# Fitting an antibody to an arginine-rich helical surface

A surface that mixes positive charge with exposed hydrophobic groups poses a chemical problem. Arginines can pair with carboxylates or lie against aromatic rings, but burying a charge costs hydration, and neighbouring nonpolar side chains need close-fitting partners. An antibody Fv faced such a site on an HTH deoR-type domain-containing protein.

Target sequence: MVTIRDLPLPEFEERQKRAIEYLKSKGKITNKEYQELCAVNRITAFRDLSELVEKKIVEKIGKTGRWIHYILKR

Starting antibody: VH: QVQLQQSRAELARPGASVKMSCKASGYTFTEYAIQWVKQRPGQALEWIGYIDPEDDDTKNNQKFKDKATLTADKSSSTAYMQLSSLTSDDSAVYYCARESFIIDYWGQGTTLTVSS VL: DIVLTQSPAILSVTPGDSVSLSCRASQSVYDELHWYQQRSHESPRLLITYATKLQSGIPSRFSGNGSGTDFTLNINSVETEDFGMYFCQQGIRDPLTFGGGTKLEIK

Predicted structure:
Amino acid sequence: MVTIRDLPLPEFEERQKRAIEYLKSKGKITNKEYQELCAVNRITAFRDLSELVEKKIVEKIGKTGRWIHYILKR
Amino acid sequence: QVQLQQSRAELARPGASVKMSCKASGYTFTEYAIQWVKQRPGQALEWIGYIDPEDDDTKNNQKFKDKATLTADKSSSTAYMQLSSLTSDDSAVYYCARESFIIDYWGQGTTLTVSS
Amino acid sequence: DIVLTQSPAILSVTPGDSVSLSCRASQSVYDELHWYQQRSHESPRLLITYATKLQSGIPSRFSGNGSGTDFTLNINSVETEDFGMYFCQQGIRDPLTFGGGTKLEIK
């Protein structure tokens, strides 16, 4: 079970919650899906997803380009 | 150390095209996107677009959609920007810059002068 | 597009003065606001990321605060090398946009 801790920024916490709910429902998320879900650009989506990976909340799957997606880490 | 070395100043006629280069060193070229930015004297920086050399993903500011073409050559670790149908409004300094989570390293700029 | 409005346009000071530069966004950019310095005839240099995070190698006299639409860059005790242009940049939505800049000049 992923434990949600206080994040340093309110905006990231809200986007993170939204992404985790999406992941629970859909099983995976891509950078483009994150952009649409959270109304952010490619760079902010990449930052947010990379922070979720660093915090071990999600796992990055795939090595290149359009195959890259993220799943909840067990 | 990260370095972006841009090509030398260009002088061009209206209606011509010019292609600038941005050679990266000190890091793995395919791991970071390259941003391009325009600066006219005394004016704000304008975002032109990016290229991700990993998969050649590009996106231009709508303002530059038909003006700028962004490409990359993995084998030489070099990004390129071609500007077409030049007018005097294209006279500016053009920067390439590396994108990590932020735009962190900038090239020294290439000055383009378009004059009749 | 998100418009960033910087004020004042020109700020004339004596070395040793402390100053604050303003950047206001036309809509919320949350923490996605970055500050750059550009000295005459140089490329931009990153100072502050995400409104408040001091970039490695930047002197501690520089600091940033704000979130949402109102942001401030502070320079405590201006040094002679600090004169030049300062730009804010939002990174949350395309197109990326920059403020018009504040020129910091010697009085």
């Amino acid at each position: 079970m992923v434990t949600i801790r206080d994040l340093p920024l309110p905006e990231f916490e809200e986007r993170q919650k939204r992404a985790i709910e999406y992941l629970k429902s859909k099983g995976k998320i891509t950078n483009k899906e994150y952009q649409e879900l959270c109304a952010v650009n490619r760079i902010t989506a990449f930052r947010d997803l990379s922070e979720l990976v660093e915090k071990k909340i999600v796992e990055k799957i795939g090595k290149t380009g359009r195959w890259i997606h993220y799943i909840l880490k067990r | 150390q990260v370095q972006l070395q841009q090509s030398r100043a260009e002088l061009a006629r209206p209606g011509a095209s010019v292609k600038m280069s941005c050679k990266a060193s000190g890091y793995t070229f395919t791991e970071y996107a390259i941003q391009w930015v325009k600066q006219r004297p005394g004016q704000a920086l304008e975002w032109i677009g990016y290229i991700d050399p990993e998969d050649d993903d590009t996106k231009n500011n709508q303002k530059f959609k038909d003006k700028a073409t962004l490409t990359a050559d993995k084998s030489s670790s070099t990004a390129y920007m071609q500007l077409s149908s030049l007018t005097s409004d294209d006279s500016a300094v053009y920067y390439c810059a590396r994108e990590s989570f932020i735009i962190d390293y900038w090239g020294q700029g290439t000055t383009l002068t378009v004059s009749s | 597009d998100i418009v960033l409005t910087q004020s004042p346009a020109i700020l004339s000071v004596t070395p040793g003065d402390s100053v604050s530069l303003s950047c206001r966004a036309s809509q919320s950019v949350y923490d996605e606001l970055h500050w750059y310095q550009q000295r005459s005839h140089e490329s931009p240099r990153l100072l502050i990321t995400y409104a408040t995070k001091l970039q490695s190698g930047i002197p501690s006299r520089f600091s940033g605060n704000g979130s949402g639409t109102d942001f401030t860059l502070n320079i405590n005790s201006v040094e002679t090398e600090d004169f030049g242009m300062y730009f804010c940049q939002q990174g949350i939505r395309d197109p990326l946009t920059f403020g018009g800049g504040t020129k910091l000049e010697i009085k």

Antibody residues are labelled HC (heavy chain) or LC (light chain), and unlabelled residues belong to the target. Numbering runs sequentially along each chain, without an antibody numbering scheme. All structures and outcomes here were computed from predicted interfaces, and none was measured.

At the start, HC Y50 and HC E99 engaged R42, while HC F101 lay against F46, R47 and S50. LC D31, LC E32 and LC Y50 surrounded R47, and CDR-L3 hydrogen-bonded to A39, N41 and T44. Each variant was built from the best design so far and compared with it.

## 1. HC E99->L + HC F101->W + LC Y30->H

In CDR-H3, HC E99 formed a salt bridge with R42 and touched I43, and HC F101 covered F46, R47 and S50. LC Y30, in CDR-L1, rested against E11. The modelled interaction became much weaker, and no reliable pose emerged. Losing the salt bridge or crowding the helix with tryptophan could each have been responsible.

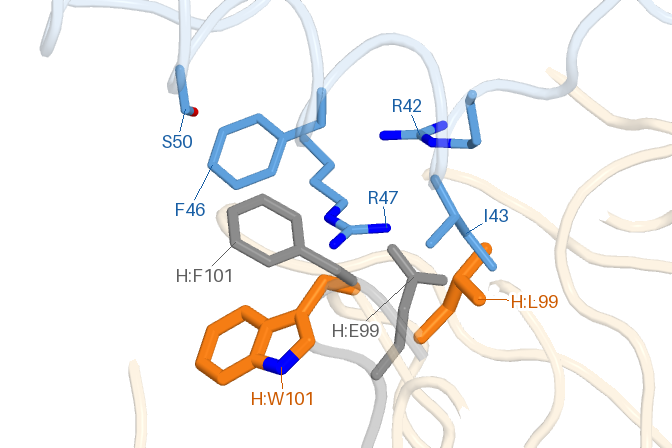
HC F101->W and HC E99->L near R42, I43, F46 and R47, with old side chains gray, new ones orange and target residues blue. Here and below, any dashes link polar atoms that lie close in one sampled model; some don't hold up in repeat predictions, and the text doesn't count them.

## 2. HC Y50->K + HC F101->L

HC Y50, in CDR-H2, lay against R42 and hydrogen-bonded to it, while HC F101 covered the F46 patch. This pair weakened the modelled interaction sharply, leaving the complex without a dependable structure. Lysine beside R42 would plausibly be repelled, though the leucine's share could not be separated out.

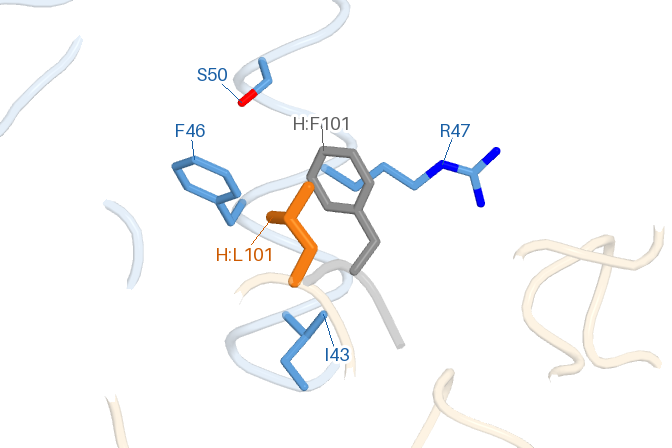
HC F101->L beside I43, F46, R47 and S50.

## 3. HC E54->A + LC Y30->F + LC Y50->F

HC E54, in CDR-H2, only grazed T64. LC Y30 touched E11, and LC Y50, in CDR-L2, lay against R47. The modelled interaction was essentially unchanged, so the starting design stayed. Both phenylalanines kept those contacts, LC F50 also reached T3, and the alanine had no steady partner. The tyrosine hydroxyls appeared dispensable in this setting.

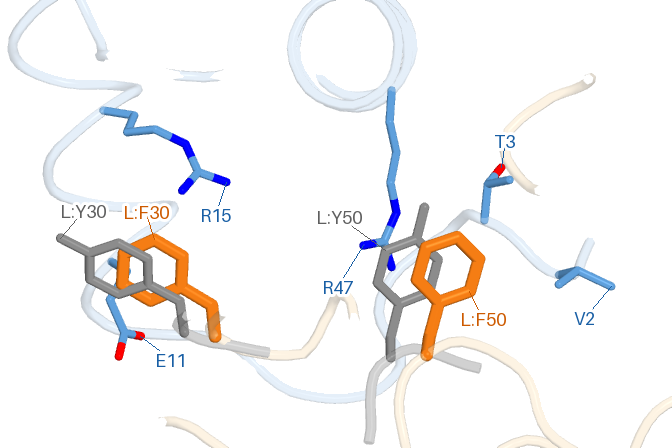
LC Y30->F and LC Y50->F with T3, E11, R15 and R47.

## 4. HC E54->S + LC R93->I

HC E54 again sat at the margin near T64, and LC R93, in CDR-L3, donated a hydrogen bond to the A39 backbone. The modelled interaction grew stronger, making this the best design so far. The serine made no lasting contact, but LC I93 packed against L9, as did LC Y30. Trading a positive charge for a hydrophobic group probably suited this basic site, although neither mutation was tested alone.

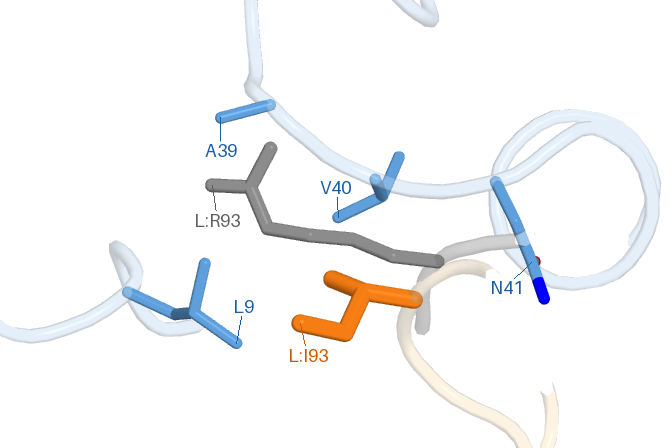
LC R93->I among L9, A39, V40 and N41.

## 5. HC F101->L + HC I102->T + LC E32->S

HC F101 covered F46, R47 and S50, while its neighbour HC I102 had no steady target contact. LC E32, in CDR-L1, bridged R15 and R47 and hydrogen-bonded to T44, but also sat near the acidic D48. A much stronger modelled interaction resulted, and all three mutations were carried forward.

HC L101 retained F46 and R47, HC T102 stayed off the target, LC S32 only brushed T44 and R47, and LC I92 gained contact with V40. Relief from crowding or from repulsion by D48 may have outweighed the lost salt bridges. The leucine's presence here also pointed to the lysine as the likelier problem in variant 2.

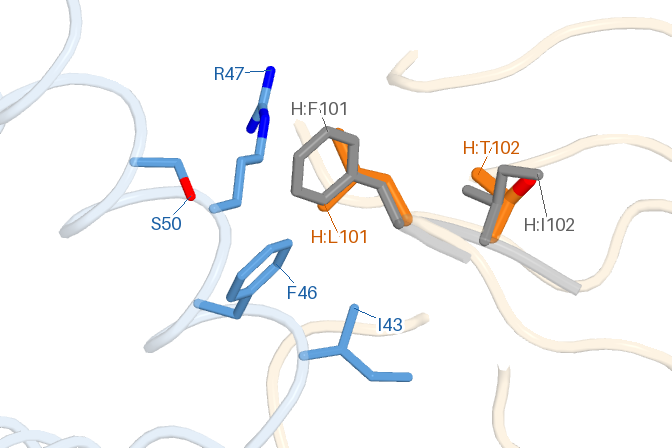
HC F101->L and HC I102->T near I43, F46, R47 and S50.

## 6. HC L101->K + LC I93->S

HC L101 packed against F46 and R47, and LC I93 now only skimmed A39, V40 and N41. With both replaced, the modelled interaction was far weaker. The lysine kept the packing and formed a salt bridge with the target's E54, but HC Y50 lost its hydrogen bond to R42. LC S93 just reached N41. A positive charge beside R47 may have cost more than the new bridge returned.

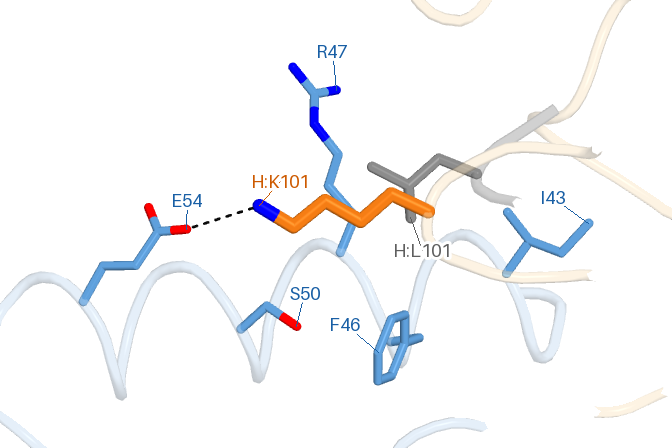
HC L101->K with the target's F46, R47, S50 and E54.

## 7. LC Y30->H + LC Y50->D

LC Y30 had by now only faint contact with E13 and R15, whereas LC Y50 lay against R47. The modelled interaction fell off steeply. The histidine touched P10 and E11 and hydrogen-bonded to R15, and the aspartate paired with R47, but LC I92 lost its packing on V40 and T44. The new polar contacts apparently could not replace that packing and the ring beside R47.

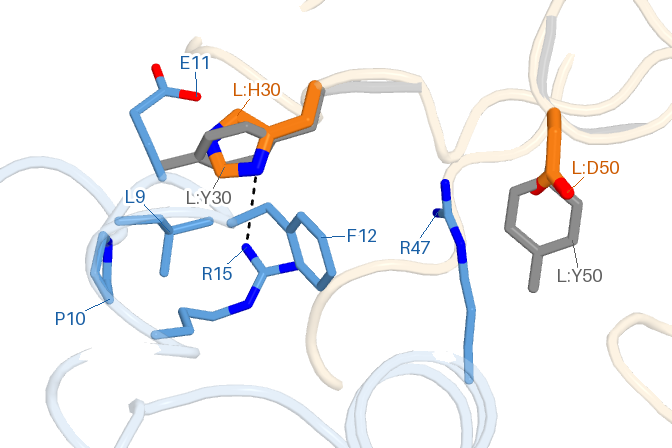
LC Y30->H and LC Y50->D near P10, E11, R15 and R47, with the old binder laid onto the new pose.

## 8. HC Y50->D + LC Y30->K + LC Y50->W

HC Y50 held R42, LC Y50 lay against R47, and LC Y30 grazed E13 and R15. The variant's modelled interaction was much weaker, and its placement on the target was uncertain. Disturbing the partners of both arginines while adding a lysine near R15 offered several possible causes.

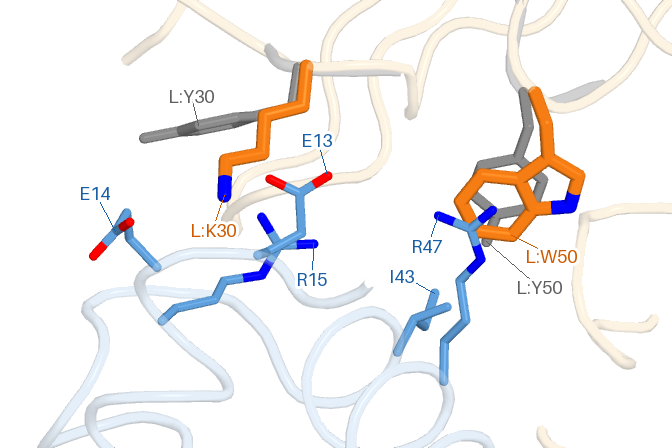
LC Y30->K and LC Y50->W near E13, R15 and R47, with the variant laid onto the earlier pose.

## 9. LC Y50->F + LC I92->L + LC D94->I

LC Y50 contacted R47. In CDR-L3, LC I92 packed against V40 and T44 while its backbone bonded to N41 and T44, and LC D94 hydrogen-bonded to N41. These mutations greatly weakened the modelled interaction. The phenylalanine kept R47, but the leucine's side chain left V40 and T44 for L9, and LC I94 could not hydrogen-bond through its side chain. Since LC F50 had been tolerated in variant 3, the CDR-L3 changes seemed the likelier cause.

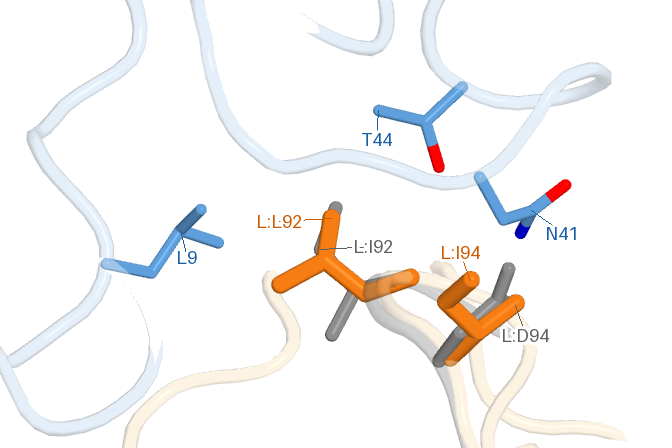
LC I92->L and LC D94->I near L9, N41 and T44, with the old binder laid onto the new pose.

## 10. HC L101->I + LC I92->F + LC I93->L

HC L101 met F46 and R47, LC I92 met V40 and T44, and LC I93 lightly touched the A39 to N41 loop. The modelled interaction came out weaker. The replacements preserved the main contacts, and both new LC side chains reached L9. HC Y50 lost its hydrogen bond to R42, although HC D52 gained a salt bridge there. The contacts did not clearly explain the decline.

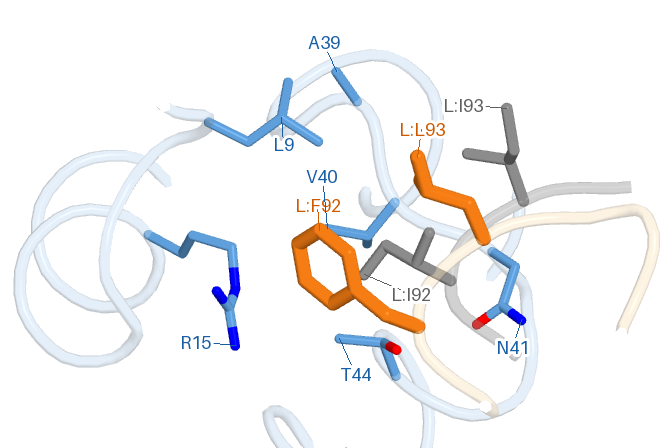
LC I92->F and LC I93->L with L9, V40, N41 and T44.

## 11. LC Y30->W + LC I92->Y + LC I93->T

LC Y30 and LC I93 were peripheral, while LC I92 engaged V40, N41 and T44. A large loss in the modelled interaction followed. Tryptophan and tyrosine both hydrogen-bonded to E11, and the threonine merely brushed N41. LC Y92 gave up the packing on V40 and T44 and the backbone bond to N41, suggesting that CDR-L3 had been pulled out of position.

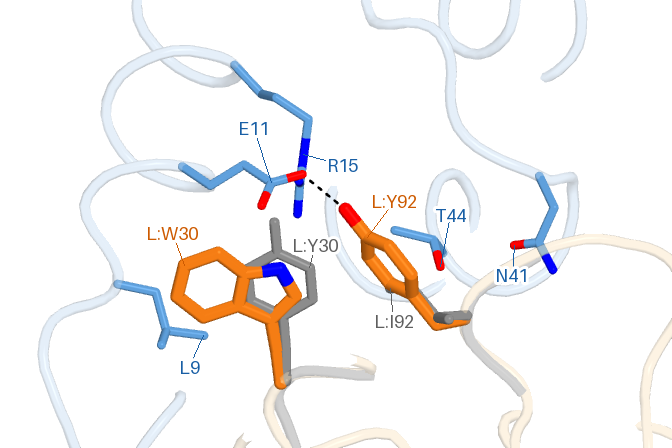
LC I92->Y and LC Y30->W near L9, E11, N41 and T44, with the old binder laid onto the new pose.

## 12. HC D57->E + LC D94->I + LC L96->Y

HC D57, in CDR-H2, grazed R42. LC D94 hydrogen-bonded to N41, which LC L96, also in CDR-L3, just touched. The modelled interaction weakened severely, with no trustworthy pose to inspect. As in variant 9, removing the polar partner of N41 was a plausible cause, and the bulkier tyrosine may have added to it.

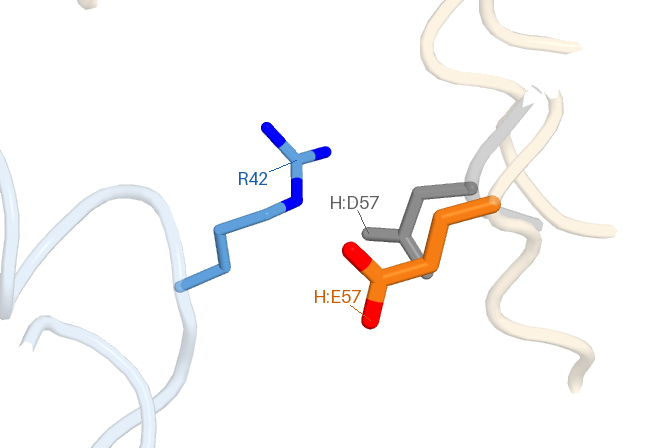
HC D57->E beside R42, with the variant laid onto the earlier pose.

## 13. HC L101->Y + LC S32->Y + LC Y50->R

All three original residues bordered R47, with HC L101 also touching F46 and LC S32 skimming T44. The outcome was a far weaker modelled interaction and an unresolved pose. Two added rings and another positive charge probably left R47 crowded and repelled.

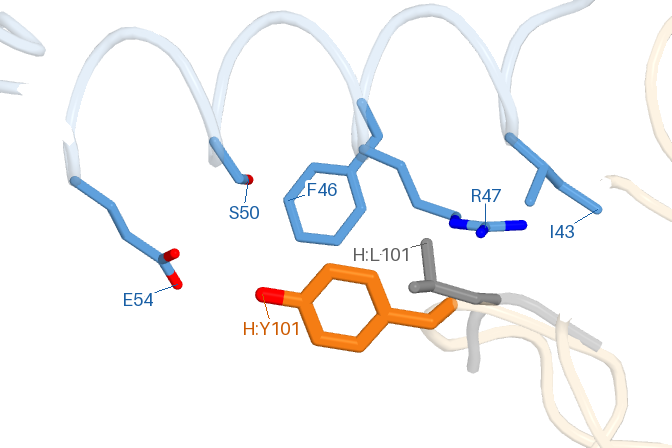
HC L101->Y near I43, F46, R47 and S50.

## 14. LC D31->E + LC Y50->I + LC I92->T

LC D31, in CDR-L1, formed a salt bridge with R47, LC Y50 lay against the same arginine, and LC I92 covered V40 and T44. Here the modelled interaction was much weaker. The glutamate found no steady partner, LC I50 hardly reached R47, and the threonine packed against L9 instead. LC S32 gained a hydrogen bond to R47, evidently too little compensation. Keeping a charge did not guarantee keeping its salt bridge.

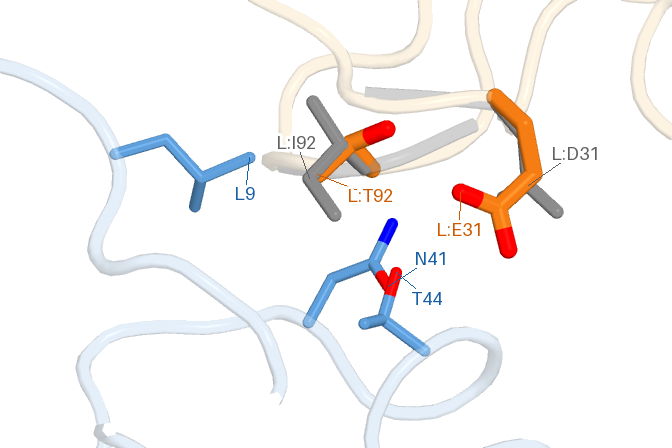
LC I92->T and LC D31->E with L9, N41 and T44, with the old binder laid onto the new pose.

## 15. HC S100->F + LC D94->T

HC S100, in CDR-H3, lightly touched I43, and LC D94 bonded to N41. The modelled interaction dropped heavily, and the antibody could not be placed with confidence. Phenylalanine may have been too large for the space, or threonine a poor substitute for the carboxylate.

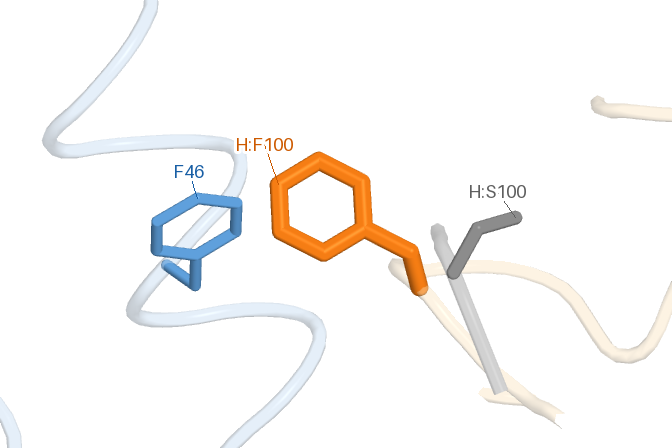
HC S100->F near F46, with the variant laid onto the earlier pose.

## 16. HC S54->E + LC S32->Q + LC L96->E

HC S54 had no steady contact, LC S32 skimmed T44 and R47, and LC L96 grazed N41. Together the mutations made the modelled interaction weaker. The glutamine hydrogen-bonded to T44, but neither glutamate formed a salt bridge. LC I92 lost its packing on V40 and T44, and HC Y50 its hydrogen bond to R42. The longer side chain at LC position 32 may have displaced LC I92.

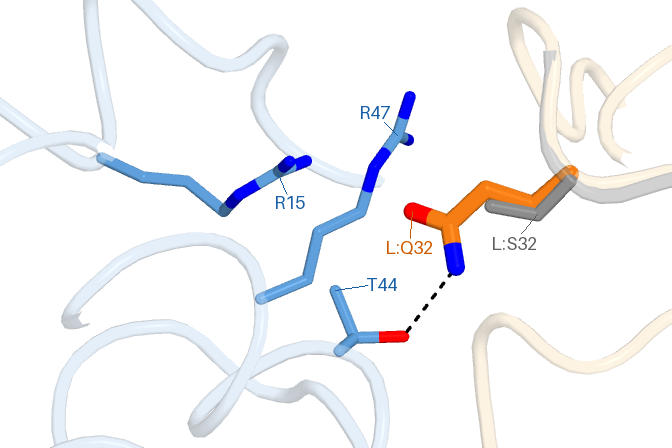
LC S32->Q near R15, T44 and R47, with the old binder laid onto the new pose.

## 17. LC Y50->D + LC K53->V

In CDR-L2, LC Y50 lay against R47, and LC K53 held a like charge close to it. The modelled interaction proved far weaker. Aspartate formed a salt bridge with R47 and valine removed the repulsion, so charge alone would have suggested a gain. Together with variant 7, this implied that the ring served R47 better than a carboxylate did.

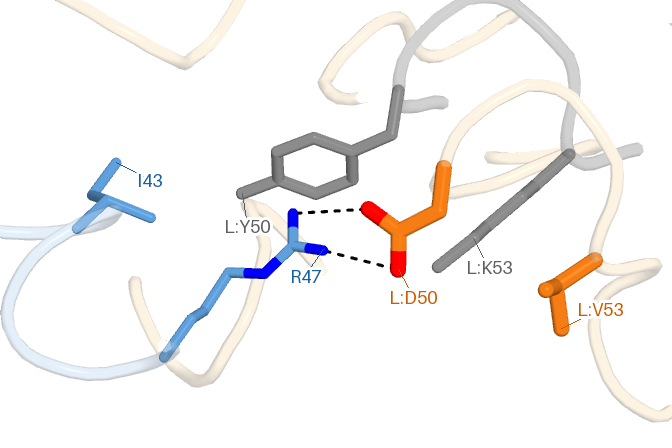
LC Y50->D and LC K53->V with I43 and R47.

## 18. LC D31->S + LC G91->L + LC I92->V

LC D31 paired with R47. The backbones of LC G91 and LC I92 bonded to N41 and T44, and the isoleucine side chain covered V40 and T44. The modelled interaction got weaker. Leucine kept its backbone bonds and reached I43, but serine lost the salt bridge, and valine retained only the bond to N41. Those losses probably outweighed the added packing.

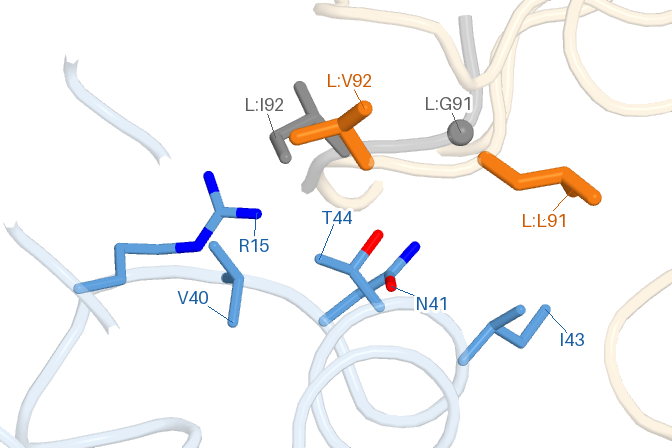
LC I92->V and LC G91->L among V40, N41, I43 and T44.

## What the predictions favored

The best design overall was variant 5, which carried HC E54->S + HC F101->L + HC I102->T + LC E32->S + LC R93->I. Its modelled interaction was much stronger than the starting antibody's, and its interface was confidently predicted.

Final antibody: VH: QVQLQQSRAELARPGASVKMSCKASGYTFTEYAIQWVKQRPGQALEWIGYIDPSDDDTKNNQKFKDKATLTADKSSSTAYMQLSSLTSDDSAVYYCARESLTIDYWGQGTTLTVSS VL: DIVLTQSPAILSVTPGDSVSLSCRASQSVYDSLHWYQQRSHESPRLLITYATKLQSGIPSRFSGNGSGTDFTLNINSVETEDFGMYFCQQGIIDPLTFGGGTKLEIK

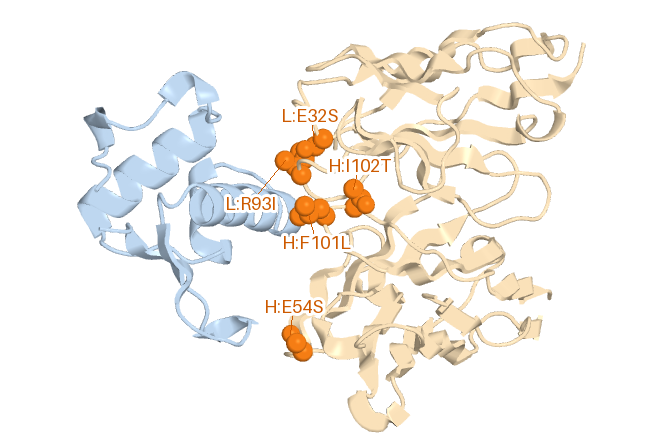
The final complex, with the target pale blue, the antibody pale orange and the mutated side chains as orange spheres.

Because mutations always came in groups, preferences at single positions remained inferences. At R42, the predictions favored a tyrosine and a carboxylate, supplied by HC Y50 and HC E99. At R47, they favored the short acid LC D31 and an aromatic ring at LC position 50, with a small serine at LC position 32. The adjoining F46 patch suited a medium-sized hydrophobic residue, HC L101.

Along V40, N41 and T44, the predictions favored backbone hydrogen bonds from LC G91 and LC I92, isoleucine side chains at LC positions 92 and 93, and LC D94 as a polar partner for N41. They argued against adding positive charge near the arginines, putting bulky rings into CDR-H3 or CDR-L3, and giving up close packing merely to gain a salt bridge.